The target is the YdhG-like domain-containing protein, and the binder is a nanobody, numbered straight along its chain.

Target sequence: MVGKLDSLTFAKKINMRKENFFQPTTSMPTTVDEYLATLPGDVRDALEKLRRTIKSIVPGAEERIAYRIPIFRLERDLVGFSAQRNPQKRLCSFYTMSPPLVKAMKKDLQNYRVSGATIHFIPEKPLPAALVKKIVRARVKELSVKARKYKS
Starting nanobody, our first template: EVQLVESGGGLVQAGGFLRLSCELRGSTLDGYSMAWFRQAPGKEREFVAGMFLTPDYAEFVKGRFTISRDNAKSTVYLQMSSLKPEDTAIYFCARIDRSDDYREPEDVDYWGRGTQVTVSS

This is the structural model for those sequences.
Amino acid sequence: MVGKLDSLTFAKKINMRKENFFQPTTSMPTTVDEYLATLPGDVRDALEKLRRTIKSIVPGAEERIAYRIPIFRLERDLVGFSAQRNPQKRLCSFYTMSPPLVKAMKKDLQNYRVSGATIHFIPEKPLPAALVKKIVRARVKELSVKARKYKS
Amino acid sequence: EVQLVESGGGLVQAGGFLRLSCELRGSTLDGYSMAWFRQAPGKEREFVAGMFLTPDYAEFVKGRFTISRDNAKSTVYLQMSSLKPEDTAIYFCARIDRSDDYREPEDVDYWGRGTQVTVSS
């Protein structure tokens, strides 16, 4: 093997096996799993943890890509999450989709960056599971009340 | 190549109405937050209203302004009512990535050139 050390190192780093060249495209993920696979490990792990916590409350919700982000949907959009497209900024977002809910939880959220109905965090300071569960349960309740009102 | 084009500014009497428009050219709104900022002479640029999936407002404008968006037209609006002389400023449209904080000027990807709103007594 000509240049054995350099060739092997080069092949392992740059000309990886075909599997590395066929990683899902970062420009157009169509599933939540594909979306998460585009993220660096620490950001992906943080959002997977958030995802699991949401699933624990709403295991029957469908997971979809909408608005170019992961969305949990019952009959309507419930909550969502995303990472900034440049993972080096390491900003994660949890979309509650309910400004009234965020206002009602002002004390619970006072130590987090909040923009309207969106809660921002970084992987080193994840949203506590109890907080996420409280938000998801409240959102489910909101959608149930709205559904009864409009059907009546 | 991405460009934000504001329109709808002008002179209006106190208590009046204006509708600002901001067309995003060279991109779609999908996956972005849009925001309105304003800057009065001698003051820093300040957040007015922002929106990704739901609207958000600075405390001083809640109840008087409504932000909305039309994804098919790649346009965001600011409906302004009950205008006060204190609202006199240049209003700037801004595009922000969906995960960034649209309340923070440092997170803005693209600024429009601005449209003047002047509210007379």

The structures and the binding effects discussed here are plausible, but all of them are computed and none has been measured.

Let us begin in CDR2 and CDR3 together, with F to I at position 52 and S to F at position 99. In the template, F52 lies against the target's Y67, I69 and Y95, while S99 hydrogen-bonds to S82 and the backbone of A83 and touches Q84. What would you predict for target engagement? Probably much weaker engagement, so the template stays. The model finds no reliable placement for either new side chain. One plausible reason is that a small polar residue gives way to a bulky greasy one that cannot hydrogen-bond, but the two changes cannot be separated.

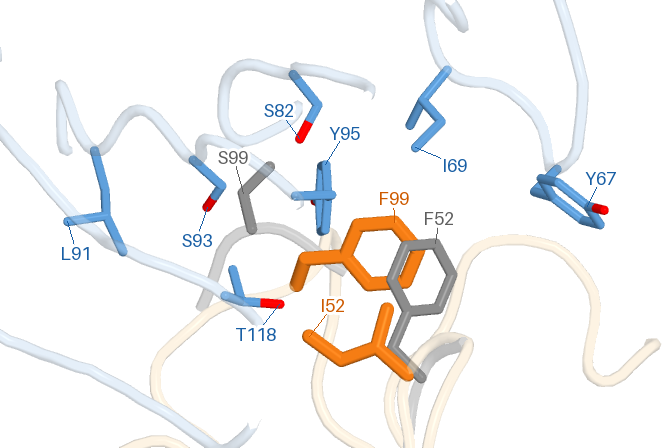
F52I and S99F, with the old side chains in gray, the new ones in orange and target residues such as Y67, I69, S82 and Y95 in blue. Only one of the repeated predictions is pictured each time, with dashes for its possible hydrogen bonds; the text goes by what most predictions agree on, which may be fewer bonds.

Now take L to F at position 53, in CDR2, with S to V at position 99. L53 rests against the target's Y67 and M97, and S99 has the hydrogen bonds we just met. Would you class this mutant as affinity-enhancing, affinity-reducing or neutral? Affinity-reducing, the model predicts, and by a wide margin; the template stays. Again the new contacts are not reliably placed. Valine cannot make serine's side-chain hydrogen bonds, which may contribute, though the change at 53 could matter as much.

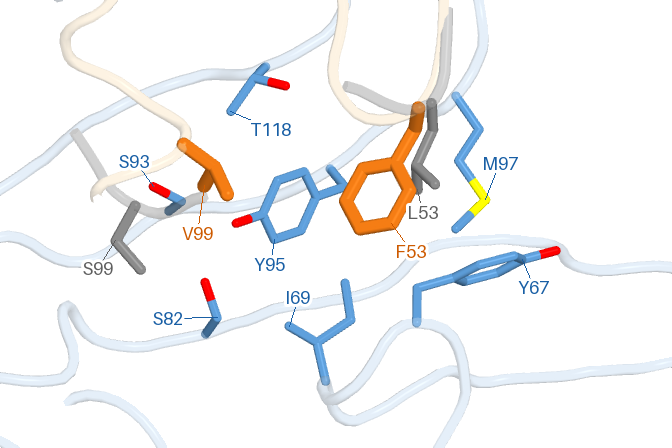
L53F and S99V, shown near the target's Y67, I69, S82, Y95 and M97.

Move to CDR1, and make one change: G to H at position 31. The glycine has only slight contact with the target's Y67 and R68. What does the histidine do to the strength of the complex? Nothing notable, by the prediction, and the template stays. H31 does lie against R68, and the binder's D97 picks up a salt bridge with the target's R85. The contacts don't explain why these additions bring no predicted gain.

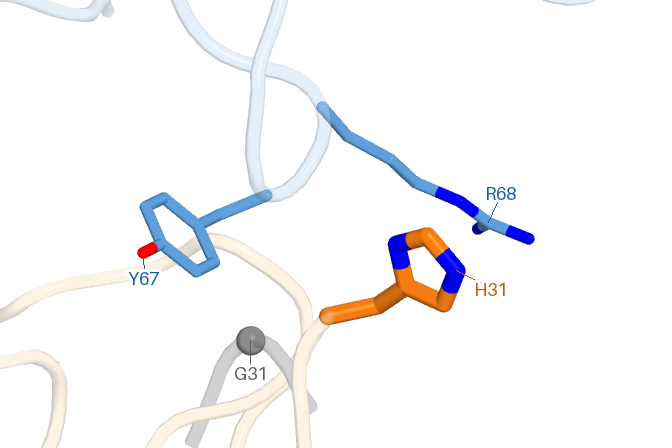
G31H, beside the target's Y67 and R68.

Next, Y to F at position 102, in CDR3. This removes a single hydroxyl group. The tyrosine's side chain hydrogen-bonds to the backbone of the target's S115 and rests on that same residue. Does the mutant bind less well than the template? Yes, less well, the model predicts, so the template stays. F102 has no dependable modelled position, but phenylalanine cannot make the hydroxyl's hydrogen bond, and that loss is the likely reason.

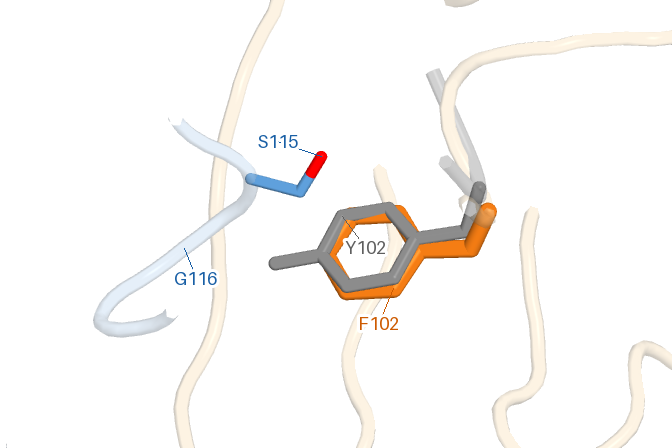
Y102F, near the target's S115 and G116.

What about two tyrosines at once, L to Y at position 53 and R to Y at position 98? L53 touches the target's Y67 and M97. R98, in CDR3, rests on I69 and hydrogen-bonds through its backbone to Y95, yet it sits close to two like charges, R68 and R85. Predict the consequence for engagement. Probably much weaker, and the template stays. Removing a positive charge from beside two others might have looked helpful, but neither tyrosine is placed with confidence, and the contacts leave the result unexplained.

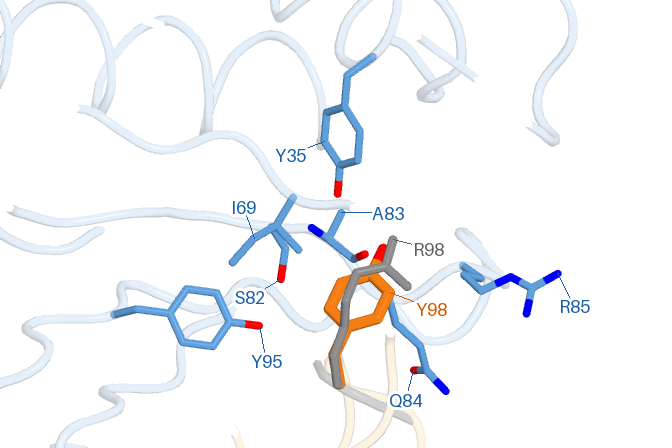
The R98Y part of the L53Y and R98Y pair, near the target's I69, Q84, R85 and Y95.

Consider F to W at position 52 with E to F at position 104. F52 covers the target's Y67, I69 and Y95; E104, in CDR3, has only marginal contact with R113. Enhancing, reducing or neutral? Predicted affinity-reducing, and the template stays. Tryptophan keeps the aromatic character but is larger, and phenylalanine gives up a negative charge near an arginine. Either could be to blame, and with no trustworthy placement for the new side chains we cannot say which.

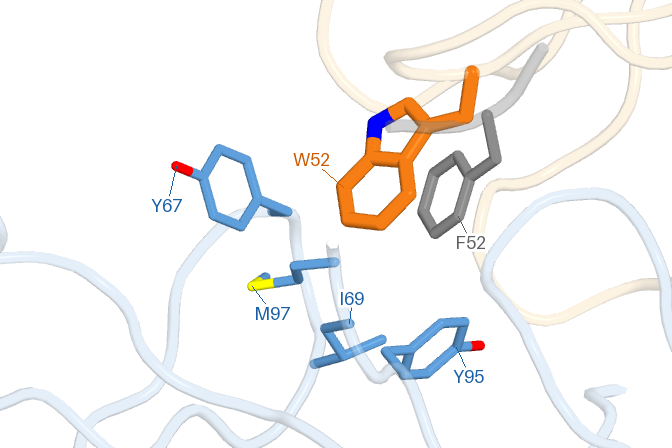
The F52W part of the F52W and E104F pair, near the target's Y67, I69, Y95 and M97.

Now two changes in CDR3: D to G at position 100 and E to D at position 104. D100 hydrogen-bonds to the target's Q84 and rests on it, while E104 still only grazes R113. What do they do to the strength of the complex? They strengthen it greatly, by the prediction, and both are carried into a new template. G100 keeps only faint contact with Q84, L91 and H120, but D104 forms a salt bridge with R113. Elsewhere the binder's D30 gains a salt bridge with R68, and T54 loses its contact with M97. The new pairings of opposite charge are a likely reason, though credit belongs to the pair of changes.

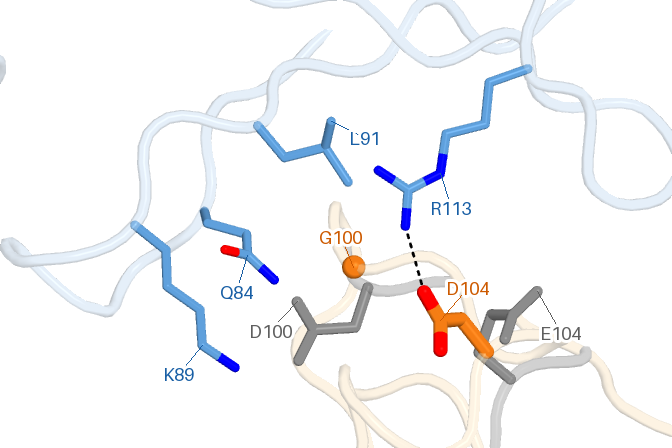
D100G and E104D, near the target's Q84, K89, L91 and R113.

With that template, try S to Y at position 99. The serine is now rich in hydrogen bonds, reaching S82, Y95 and the backbones of S82, A83 and Q84, with its own backbone bonding to S93 and H120. Does the mutant bind less well than the template? No, it is predicted to bind better, and Y99 is carried forward. The pose shifts: Y99 hydrogen-bonds to the backbone of R68 and lies across I69, S82, A83 and Q84. The binder's D107 also gains a salt bridge with K89, while Y32 loses its hydrogen bond to R85. The larger aromatic surface may outweigh the lost hydrogen bonds, though the shift makes that uncertain.

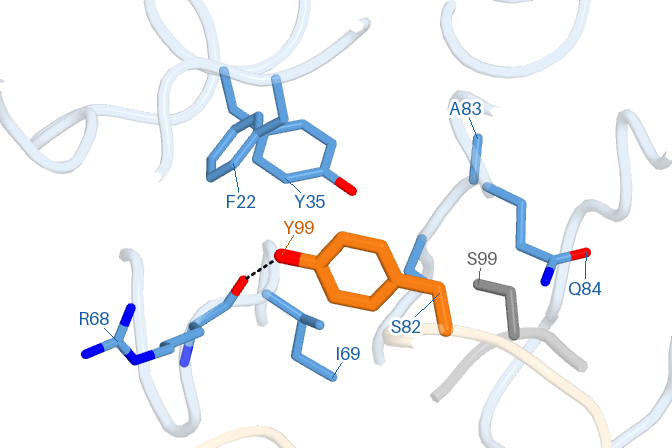
S99Y, near the target's R68, I69, S82, A83 and Q84.

Return to position 98, this time with R to Y alone. The arginine rests on the target's R68, like charge beside like charge. What would you expect for engagement? Probably weaker engagement, so the template stays. Yet Y98 hydrogen-bonds to R68, touches both R68 and R85, and pairs backbone to backbone with R85. The binder's Y99 does lose its contact with Q84, but the contacts as a whole don't explain the drop.

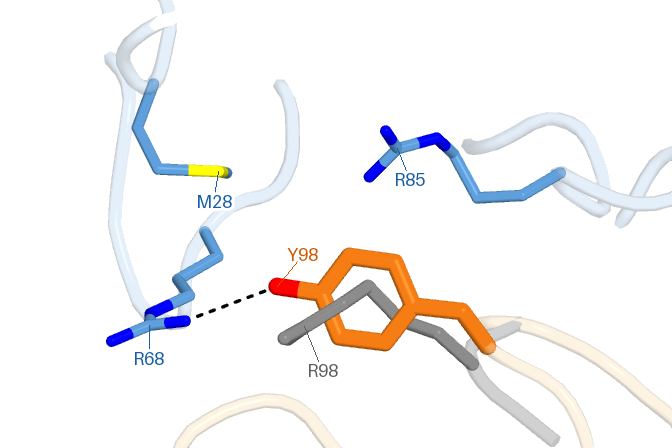
R98Y, near the target's M28, R68 and R85.

What if position 100 changes from G to K? The glycine makes only faint contact with Q84, L91 and H120. Enhancing, reducing or neutral? Strongly affinity-reducing, the model predicts, and the template stays. The lysine has no reliable placement. It is long and positively charged, and this face of the target already carries R68, R85, K89 and R113, so crowding or repulsion is a reasonable guess.

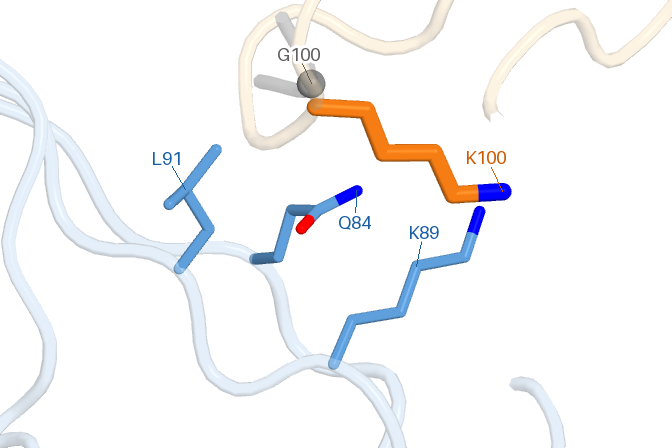
G100K, near the target's Q84, K89 and L91.

Back to position 99, with Y to G. The tyrosine bonds to the backbone of R68 and covers I69, S82, A83 and Q84; glycine has no side chain to do any of that. What happens to the strength of the complex? The prediction is that it strengthens, and G99 is carried forward. The glycine itself only skims the surface around S82 to Q84, L91, S93 and Y95. But the binder's Y32 now hydrogen-bonds to R85 and rests on it, and F52 regains Y67. Perhaps these gains elsewhere outweigh the tyrosine's lost contacts.

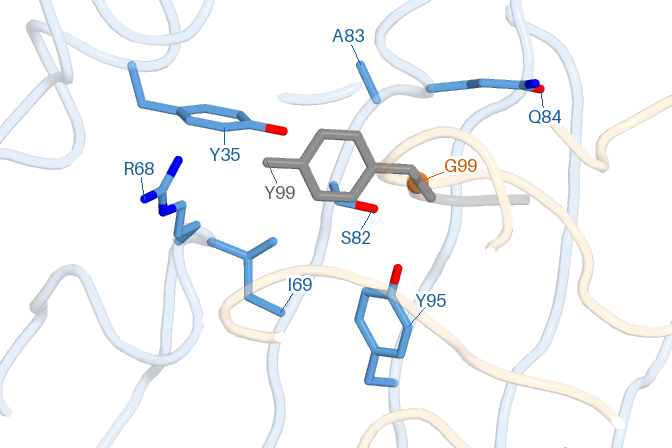
Y99G, near the target's R68, I69, S82, A83, Q84 and Y95.

Now R to W at position 103, in CDR3, where the arginine rests against the target's S115. Does this mutant bind less well than the template? Yes, much less well, by the prediction; the template stays. W103 finds no steady partner on the target, and the pose shifts. The binder's D30 loses its salt bridge with R68, and Y32 lets go of R85, touching R68 instead. A bulky aromatic seems a poor fit here, probably because it disturbs these charged and polar contacts.

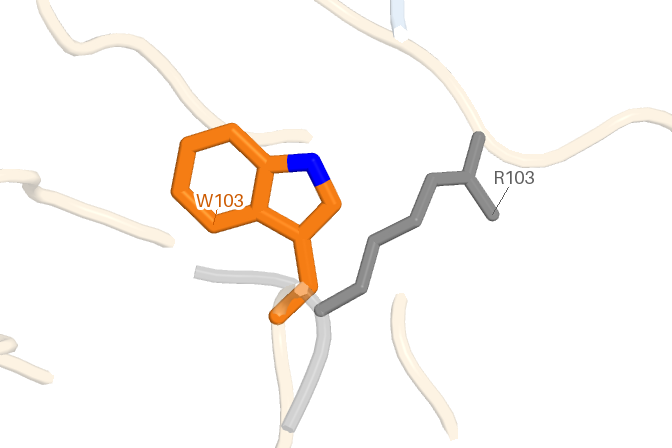
R103W, with the earlier binder laid onto the new pose and no target residue close enough to draw.

Two positions back, consider D to F at position 101. The aspartate forms a salt bridge with the target's R113, hydrogen-bonds to S115, and touches R113 and H120. What would you predict? Probably much weaker engagement, and the template stays. F101 still touches R113 and H120, and adds S115. What it cannot supply is a negative charge or a side-chain hydrogen bond, which is the likely reason.

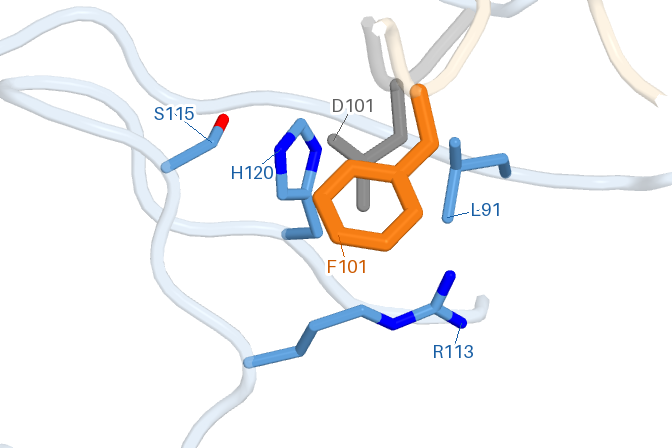
D101F, near the target's L91, R113, S115 and H120.

We have seen F to I at position 52 in company; here it is alone. The phenylalanine touches Y67, I69 and Y95. Enhancing, reducing or neutral? Predicted affinity-reducing, so the template stays. I52 keeps I69 and Y95 but loses Y67. The pose shifts too: the binder's D30 trades its salt bridge with R68 for contact with Y67, and Y32 leaves R85. The smaller, non-aromatic side chain probably covers this aromatic patch less well.

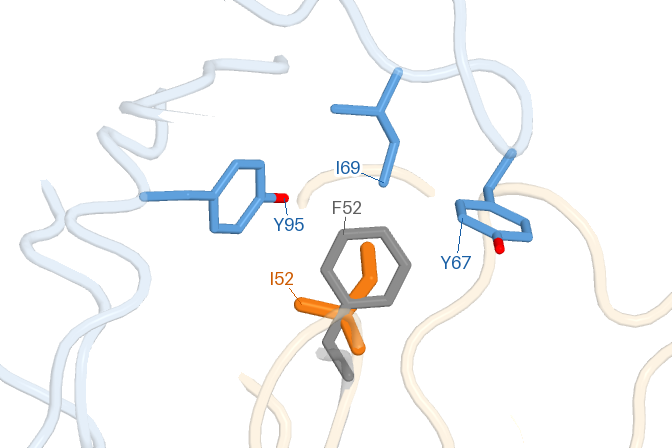
F52I, near the target's Y67, I69 and Y95.

Would a ring that is smaller and more polar do? Make it F to H at position 52, starting from the same three contacts. What does it do to the strength of the complex? It weakens it, the model predicts, and the template stays. H52 holds on to Y95 alone. Its polarity probably suits this greasy, aromatic surface less well than phenylalanine does.

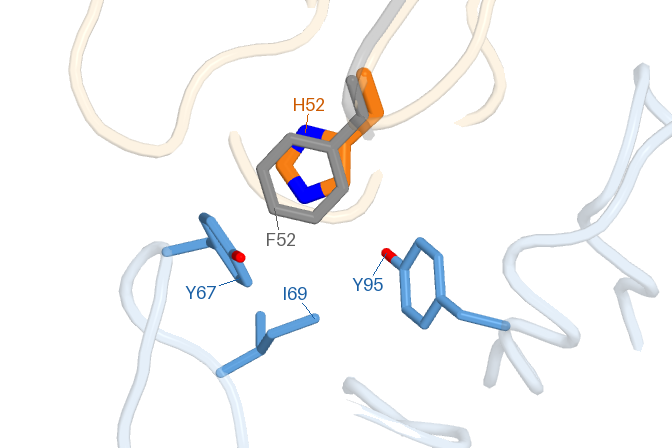
F52H, near the target's Y67, I69 and Y95.

Next, F to V at position 52 comes with R to N at position 103. F52 has its usual three partners, and R103 rests on S115. Does the mutant bind less well than the template? Yes, much less well, by the prediction, and the template stays. V52 keeps only Y95, while N103 gains a hydrogen bond to S115. The pose shifts and Y32 loses contact with R85. Valine's smaller surface may be part of the cause, but the change at 103 is not cleared.

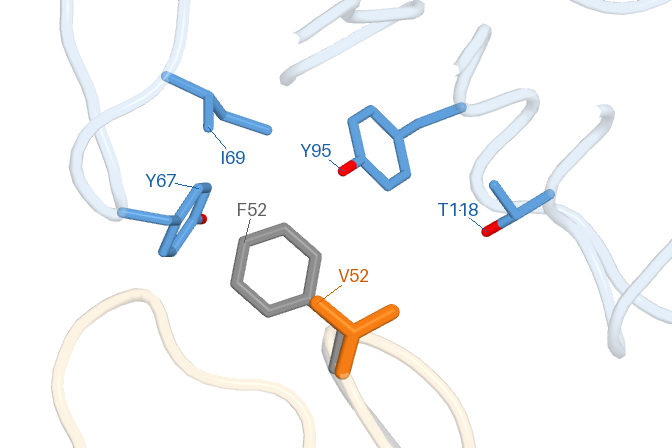
The F52V part of the F52V and R103N pair, near the target's Y67, I69 and Y95.

Finally, D to G at position 30, in CDR1, with G to S at position 99. D30 makes a salt bridge with the target's R68, and G99 only skims its surroundings. What is the consequence for engagement? Probably much weaker engagement, so the template stays. S99 recovers a whole set of hydrogen bonds, to S82, Y95 and several backbones, while G30 is left just grazing R68. The lost salt bridge is a likely contributor, but S99 may share the blame.

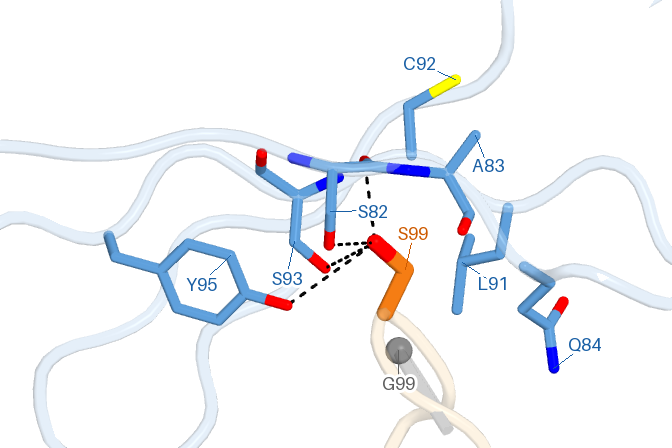
The G99S part of the D30G and G99S pair, near the target's S82, A83, Q84, S93 and Y95.

The overall best is therefore the template carrying S to G at 99, D to G at 100 and E to D at 104, predicted to bind far better than the starting nanobody.

Final nanobody sequence: EVQLVESGGGLVQAGGFLRLSCELRGSTLDGYSMAWFRQAPGKEREFVAGMFLTPDYAEFVKGRFTISRDNAKSTVYLQMSSLKPEDTAIYFCARIDRGGDYRDPEDVDYWGRGTQVTVSS

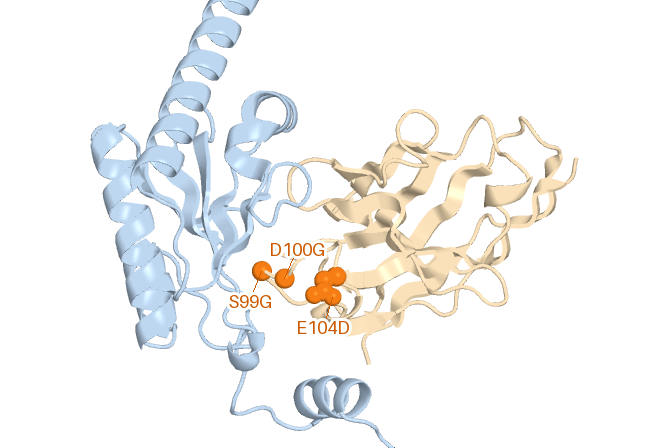
The whole final complex, with the target in pale blue, the nanobody in pale orange and the side chains that differ from the start as orange spheres.

So what does this target want from a binder? The predictions favor negative charge facing its arginines and lysine: D101 and D104 toward R113, D30 toward R68, D97 and D109 toward R85, and D107 toward K89. Of these, D101 has the clearest support, since phenylalanine there was tested alone. They also favor a phenylalanine at 52 against Y67, I69 and Y95; isoleucine and histidine each fell short alone, and valine and tryptophan did so in company. Keep the hydroxyl of Y102 for the backbone of S115. Keep R98 and R103 too: like charges nearby do not make R98 a liability in these predictions, and tryptophan at 103 looks costly. Leave L53 in place, with more doubt, because its replacements were only tried in pairs.

At 99 and 100, the best design has glycine. Avoid lysine at 100. At 99, do not count contacts and expect an answer: tyrosine was predicted to beat serine, and glycine to beat tyrosine, with fewer contacts of its own. Position 31 seems tolerant, as histidine changed little. The broad lesson is to match charge and aromatic surface where the target offers them, and to ask what each change does to the rest of the interface.